# Fitting a nanobody to a helix and a strand of a DUF5615 protein

A leucine on one of the target's helices sits where two nanobody loops meet, with aromatic side chains gathered around it. The target is a DUF5615 domain-containing protein from unclassified Candidatus Rokubacteria, possibly one domain of the full protein. All structures and binding effects described here are computed, and none is measured.

Target sequence: MPDDLVFAKAVAEERIVLTFDLDFGDLAALVRGQPARVTLFRLRNARRAHVVERLSAVLSASAAALERPVVVIVEDTRHRIRHLPIGGG

Starting nanobody, 122 residues: QVQLVESGGGSVQAGGSLRLSCAASGSDEDVFIDGWYRQAPGKQRELVAAIDFLGNPNYADFVKGRFTISRDNAKNTVYLQMNSLKPEDTAVYYCKAYSFDFYDGPYAYSYWGQGTQVTVSS

This is the structural model for those sequences.
């Protein structure tokens, strides 16, 4: 599925996009004007079990943020929240 | 598809206790039970307590040490022990889960249990 269709589908279906391979600038461009909810993983350990563990921590700690258009950047031991739209728009 | 089975609700006098359980039925390890939310009549649904796979809890401020969330990963079950209940705790309590779809995505999406009524009388 093309990347722009992944975000459009997620918005239409009220789903959280899980992404690993985009830098933040690329993500901002692809999301552009859409009220997407995205987790961007920047993990040294990308095994599925670790991904699910880190996502569970984000979901349990930051559920309120994920009720709004948002990008959450997830690292091995912490996460950061950027509400959308990015860059004022 | 995986279903959420909620139990433990009911009626109790103020100061009493209840223990809620939420279990995922089915075999898919891609289901994460996040915790418990509640909705009183005329109010928005609000977080009560959430817990991650490592057992680290997150409580709403109104809990103030009265409730304890816990997780049994072997049973894929999350519990909410509610002590020192007050009439303002009266609400429908919902467990929330996330499914992970790596086949058609990847995405995470949430879904709710059917809700269980908790009623606390004076």
């Amino acid at each position: 599925m093309p990347d722009d269709l992944v975000f459009a589908k997620a918005v239409a279906e009220e789903r959280i996009v899980l992404t690993f391979d985009l830098d933040f600038g690329d993500l901002a461009a692809l999301v552009r004007g859409q009220p997407a909810r995205v987790t961007l993983f920047r993990l040294r350990n990308a095994r599925r079990a670790h991904v699910v563990e880190r996502l569970s921590a984000v979901l349990s700690a930051s559920a309120a943020a994920l009720e709004r258009p948002v990008v959450v950047i997830v690292e091995d031991t912490r996460h950061r929240i950027r509400h959308l739209p990015i860059g004022g728009g | 598809q995986v279903q959420l089975v909620e139990s433990g609700g009911g009626s109790v006098q103020a100061g009493g206790s209840l223990r809620l359980s939420c279990a995922a039925s089915g075999s898919d390890e891609d289901v994460f039970i996040d915790g418990w939310y509640r909705q009183a009549p005329g109010k928005q649904r609000e977080l009560v307590a959430a817990i991650d796979f490592l057992g680290n809890p997150n409580y709403a401020d109104f809990v103030k040490g009265r409730f304890t969330i816990s997780r049994d990963n072997a049973k894929n079950t999350v519990y909410l022990q509610m002590n020192s209940l007050k009439p303002e705790d009266t609400a429908v309590y919902y467990c929330k889960a996330y499914s992970f779809d790596f086949y058609d995505g990847p995405y995470a999406y949430s879904y709710w249990g059917q809700g269980t009524q908790v009623t606390v009388s004076s």

Numbering runs sequentially along each chain, not by an antibody scheme. The leucine is target L59. At the start, the nanobody's three binding loops, CDR1, CDR2 and CDR3, all touch its helix, and CDR3 also pairs with the target strand from I16 to L18. Every mutation is in the nanobody, and each mutant is compared with the reference, the best design so far.

1. What does F32I do in CDR1? It makes a poorer predicted binder. F32 rests against target S56 and L59, but the mutant has no reliable modelled pose, so its contacts cannot explain the result. The starting design remains the reference.

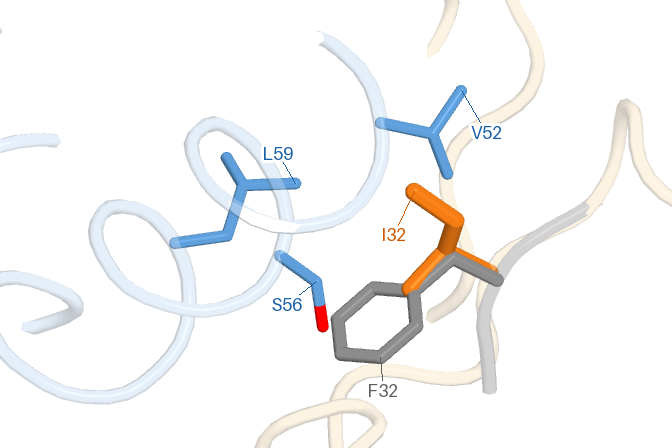
F32I beside target V52, S56 and L59, with the old side chain gray, the new one orange and target residues blue. Throughout, dashed lines are the polar contacts of just the one model drawn; the text follows the consensus of the predictions, so the two can differ.

2. How does D34S, also in CDR1, fare? This mutant is a better predicted binder and becomes the reference. D34 only grazes target L59 and S60, and serine makes no lasting contact, while nanobody N58 gains packing on target A61. Removing a charge from beside a hydrophobic residue may be what helps.

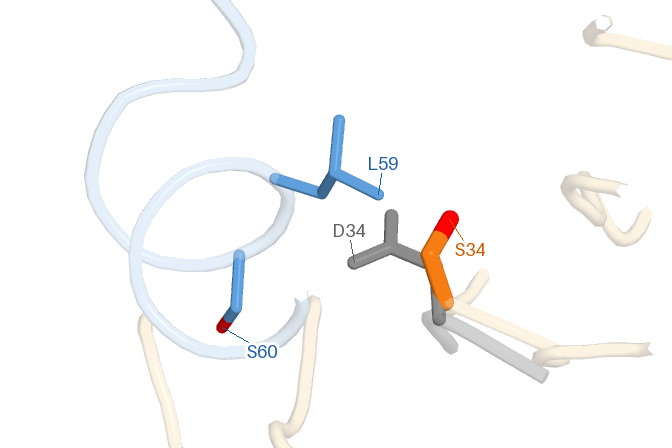
D34S with target L59 and S60.

3. What happens with P106L in CDR3? Predicted binding improves, and L106 is carried forward. Proline and leucine both pack against target L18 and form a backbone hydrogen bond with it. The contacts do not explain the gain, though leucine may suit the extended shape of a paired strand better.

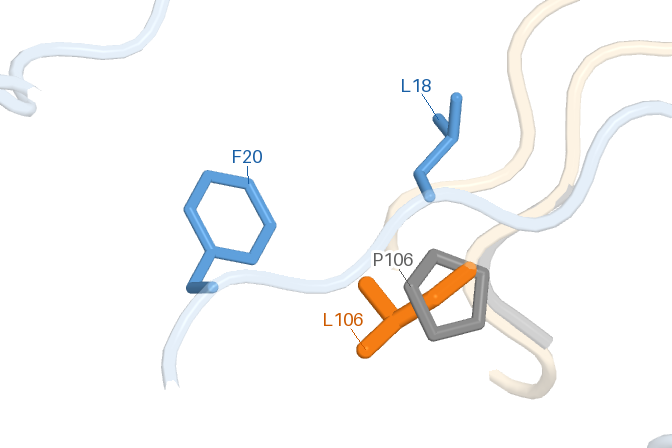
P106L with target L18 and F20.

4. Does L106I change the picture? It gives a poorer predicted binder, so leucine stays. Isoleucine keeps the hydrogen bond and the packing with target L18, but nanobody F102 loses touch with that residue. Branching closer to the backbone may disturb how the loop settles.

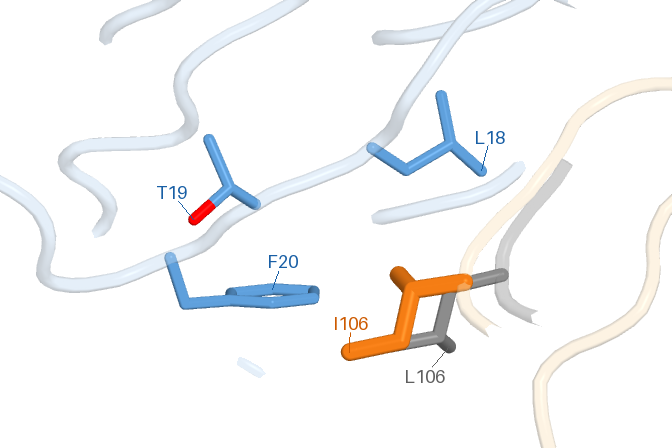
L106I with target L18, T19 and F20.

5. What about F100V in CDR3? The mutant is a poorer predicted binder and is dropped. F100 lies against target V52, L55 and L59, whereas valine only brushes L18, V52 and L55. Nanobody L106 picks up target F20, but F102 loses target L18 and I51 loses its backbone hydrogen bond to target S60. Valine seems too short to fill this hydrophobic patch.

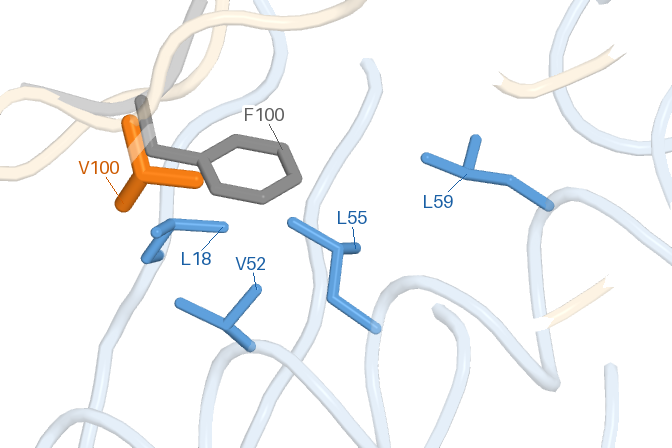
F100V with target L18, V52, L55 and L59.

6. How does D52E play out in CDR2? It is a far poorer predicted binder, and aspartate stays. D52 packs against target S56 and A57, while glutamate shifts to A57 and S60. The charge is the same, which suggests that the longer side chain fits badly so close to the helix.

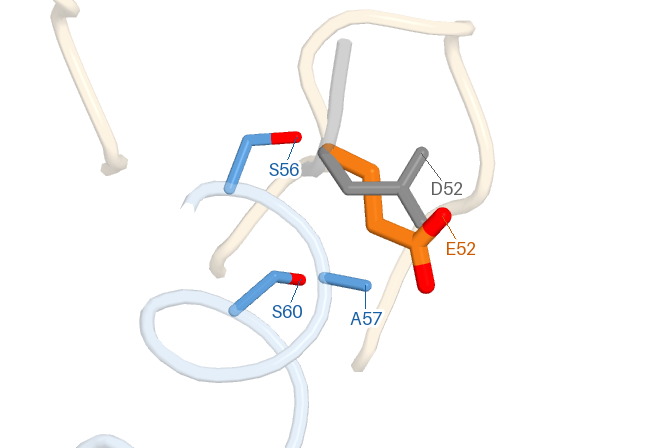
D52E with target S56, A57 and S60.

7. What do F32R, L54S and A108V do together? They make a far poorer predicted binder, and none is kept. Position 32 gives up target S56 and L59, and position 54 in CDR2 gives up target E53. In CDR3, V108 retains the backbone hydrogen bond to target I16 and adds packing on I16, L18 and L55. Either the lost contacts or crowding by valine could be responsible.

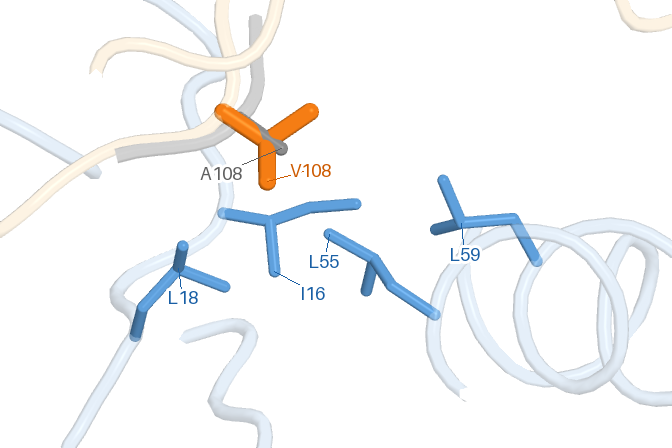
A108V with target I16, L18, L55 and L59.

8. How does F32I behave with S34 and L106 in place? Again the result is a poorer predicted binder, and the reference stands. Isoleucine keeps target S56 and L59 and adds L55, and nanobody A108 reaches target L18. However, F100 loses target L59, and F102 loses target R48 and V52. Isoleucine may win its place at the expense of these CDR3 rings.

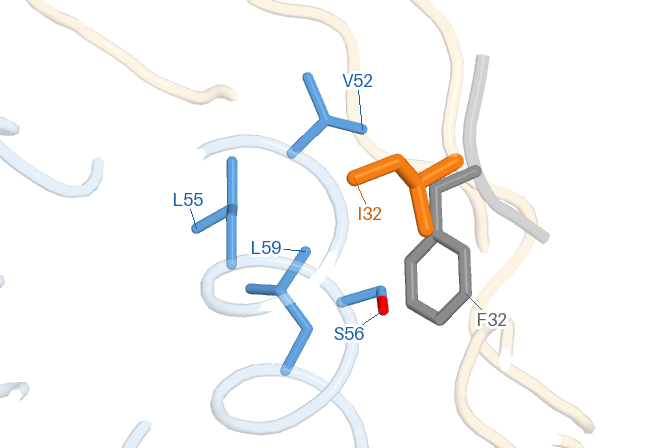
F32I with target V52, L55, S56 and L59.

9. What comes of combining F32R, I33V and S110P? This is a better predicted binder, and all three mutations enter the reference. R32 lacks phenylalanine's contacts with target S56 and L59, position 33 has no stable contact before or after, and P110 in CDR3 newly packs on target E14. Nanobody D30 loses its salt bridge to target R48, while A108 gains packing on target I16 and framework residues Y37 and L47 reach target E67 and A64. The nanobody appears to sit a little differently, but no single mutation can take the credit.

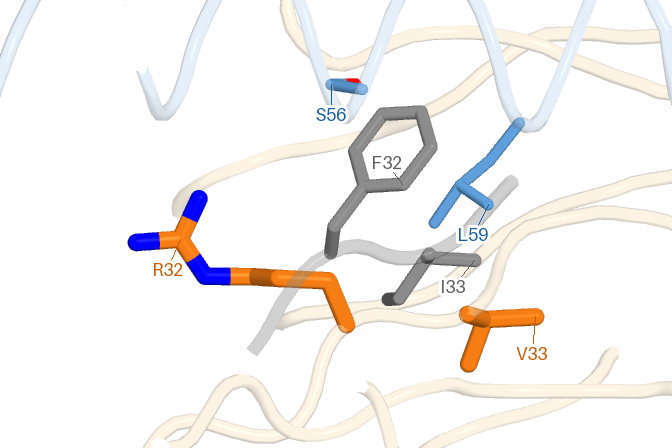
F32R and I33V with target S56 and L59.

10. What does S34M bring? The mutant is a better predicted binder and takes over as the reference. Neither serine nor methionine holds a contact with the target. Yet nanobody R32 now packs on target V52 and makes a backbone hydrogen bond to S56, and V33 packs on S56, though F53 loses V52. Methionine probably acts indirectly, perhaps by bracing CDR1.

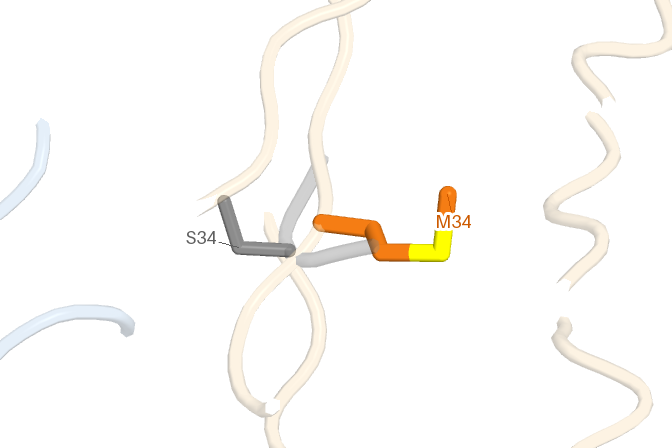
S34M, with no target residue close enough to be drawn.

11. How do D52F, A108V and Y109Q fare as a set? The outcome is a far poorer predicted binder, and the set is discarded. F52 touches target S56 and A57 as aspartate does, V108 extends its packing to target L18, L55 and L59, and Q109 adds a hydrogen bond to target R15. Meanwhile nanobody R32 loses its bond to target S56, V33 loses S60 and L47 loses A64. Extra bulk at 52 or 108 may displace the nanobody. A108V is common to this mutant and mutant 7, which makes it a suspect without proving it the cause.

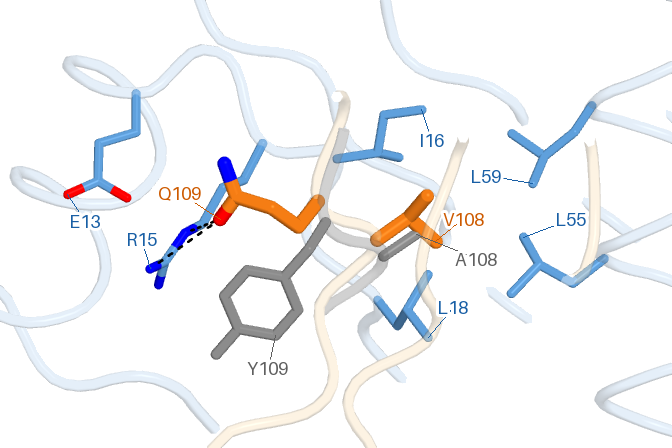
A108V and Y109Q with target E13, R15, I16, L18, L55 and L59.

12. What does L54S do alone? Predicted binding is about the same, and leucine stays. In this reference L54 no longer rests on target E53, and serine finds no partner either, so there seems to be little to lose.

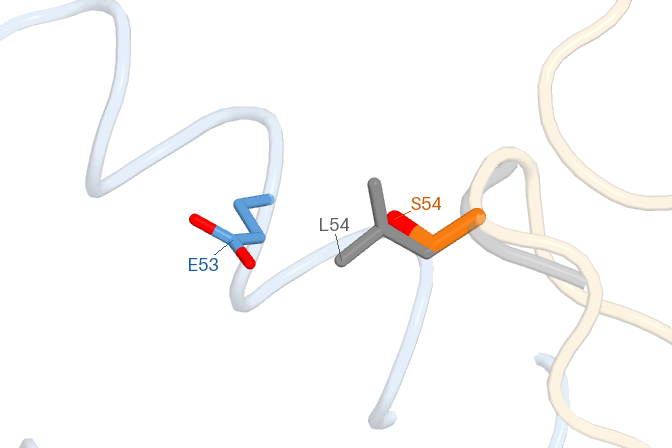
L54S with target E53.

13. Where does F100H lead? It yields a poorer predicted binder and is set aside. Phenylalanine covers target V52, L55, S56 and L59, while histidine touches only L18 and L55. Nanobody F102 also loses target L18 and V51. Together with the valine result, this suggests the patch needs both size and nonpolar character.

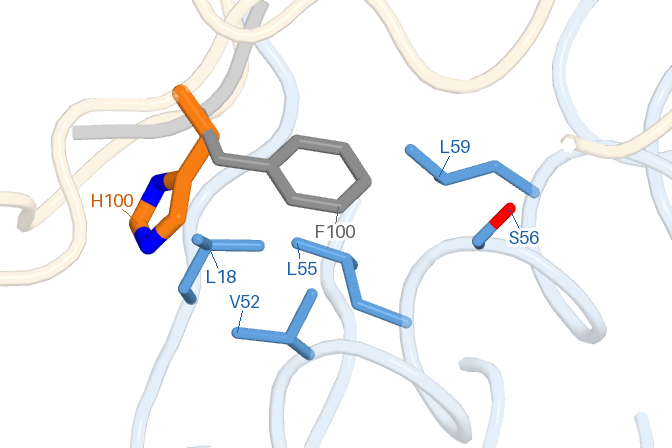
F100H with target L18, V52, L55, S56 and L59.

14. What is the effect of Y98L in CDR3? It is a comparable predicted binder, so the reference keeps tyrosine. Both side chains pack on target I16 and L59. Nanobody D52 gains a backbone hydrogen bond to target S60, while V33 loses target L59 and P110 loses target R15. Nonpolar contact seems to matter more here than the ring itself.

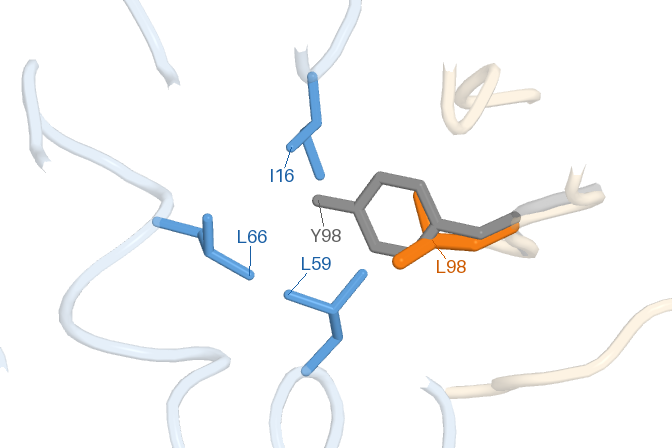
Y98L with target I16, L59 and L66.

15. How about I51T in CDR2? The prediction hardly moves, and isoleucine remains. Both residues hydrogen-bond to target S60 through their backbone, which plausibly explains the tolerance. Nanobody D52 gains a backbone bond to that serine as A50 stops packing against it.

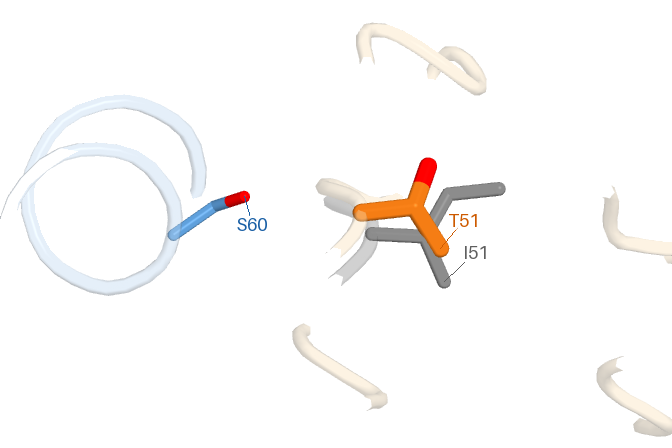
I51T with target S60.

16. What follows from F53T in CDR2? The mutant is neither a better nor a poorer predicted binder, and it is not adopted. Threonine keeps the backbone hydrogen bond to target S56 and adds a side-chain bond to it. That gain may be offset by nanobody R32 losing its own bond to S56 and P110 losing target R15.

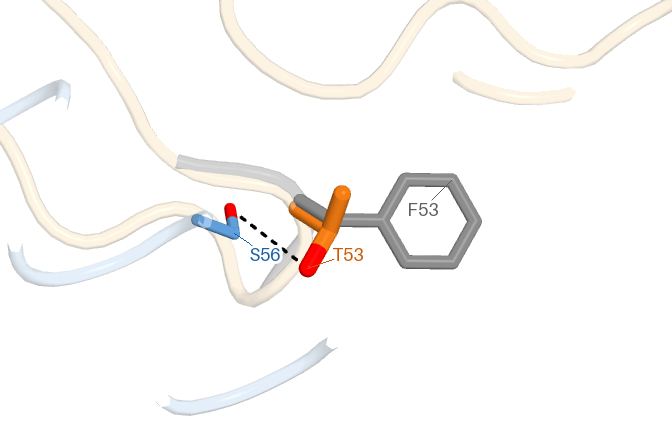
F53T with target S56.

17. And what does R32Y do? It leaves predicted binding essentially level, so arginine stays. Both residues pack on target V52 and hydrogen-bond to S56 through their backbone, suggesting that the positive charge is dispensable.

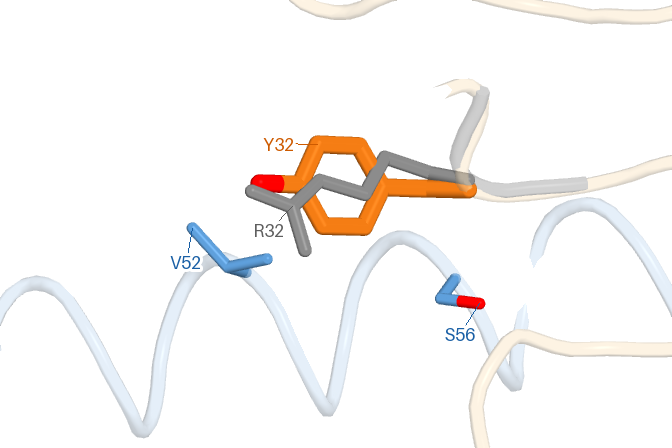
R32Y with target V52 and S56.

The best design overall is mutant 10, which differs from the start by F32R, I33V, D34M, P106L and S110P. It is a far better predicted binder than the starting nanobody, and its interface is modelled with confidence.

Final sequence: QVQLVESGGGSVQAGGSLRLSCAASGSDEDVRVMGWYRQAPGKQRELVAAIDFLGNPNYADFVKGRFTISRDNAKNTVYLQMNSLKPEDTAVYYCKAYSFDFYDGLYAYPYWGQGTQVTVSS

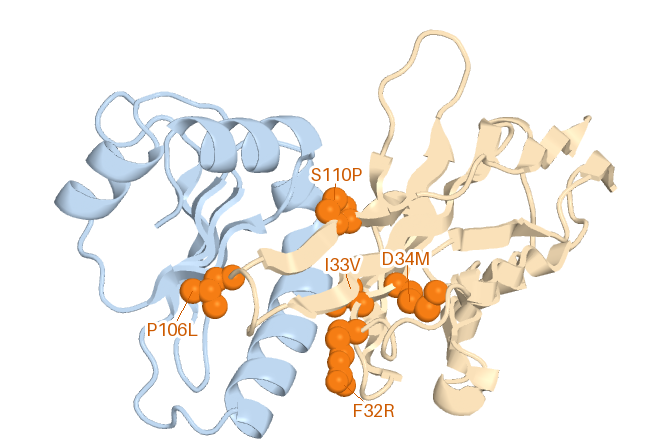
The whole final complex, with the target pale blue, the nanobody pale orange and side chains that differ from the start as orange spheres.

For this target, the predictions favor a CDR3 that pairs with the strand and covers the hydrophobic surface beside it. Nanobody positions 106 and 108 supply backbone bonds to target L18 and I16, with leucine preferred at 106 and alanine the safer choice at 108. Position 100 wants a large nonpolar ring against target V52, L55 and L59, with F102 alongside, while either tyrosine or leucine serves at 98.

Along the helix, nanobody positions 32, 51 and 53 make backbone bonds to target S56 and S60 and tolerate some side-chain variety. The short aspartate is favored at 52, and methionine at 34 despite its lack of direct contact. At the edge, the model keeps salt bridges from nanobody R45 and K96 to target E67, though no mutant tests them.

The predictions argue against valine or histidine at 100, glutamate at 52, aspartate at 34, and isoleucine at 32 or 106. They also warrant caution with added bulk at 52 or 108, since more contacts at one residue do not guarantee a better predicted binder.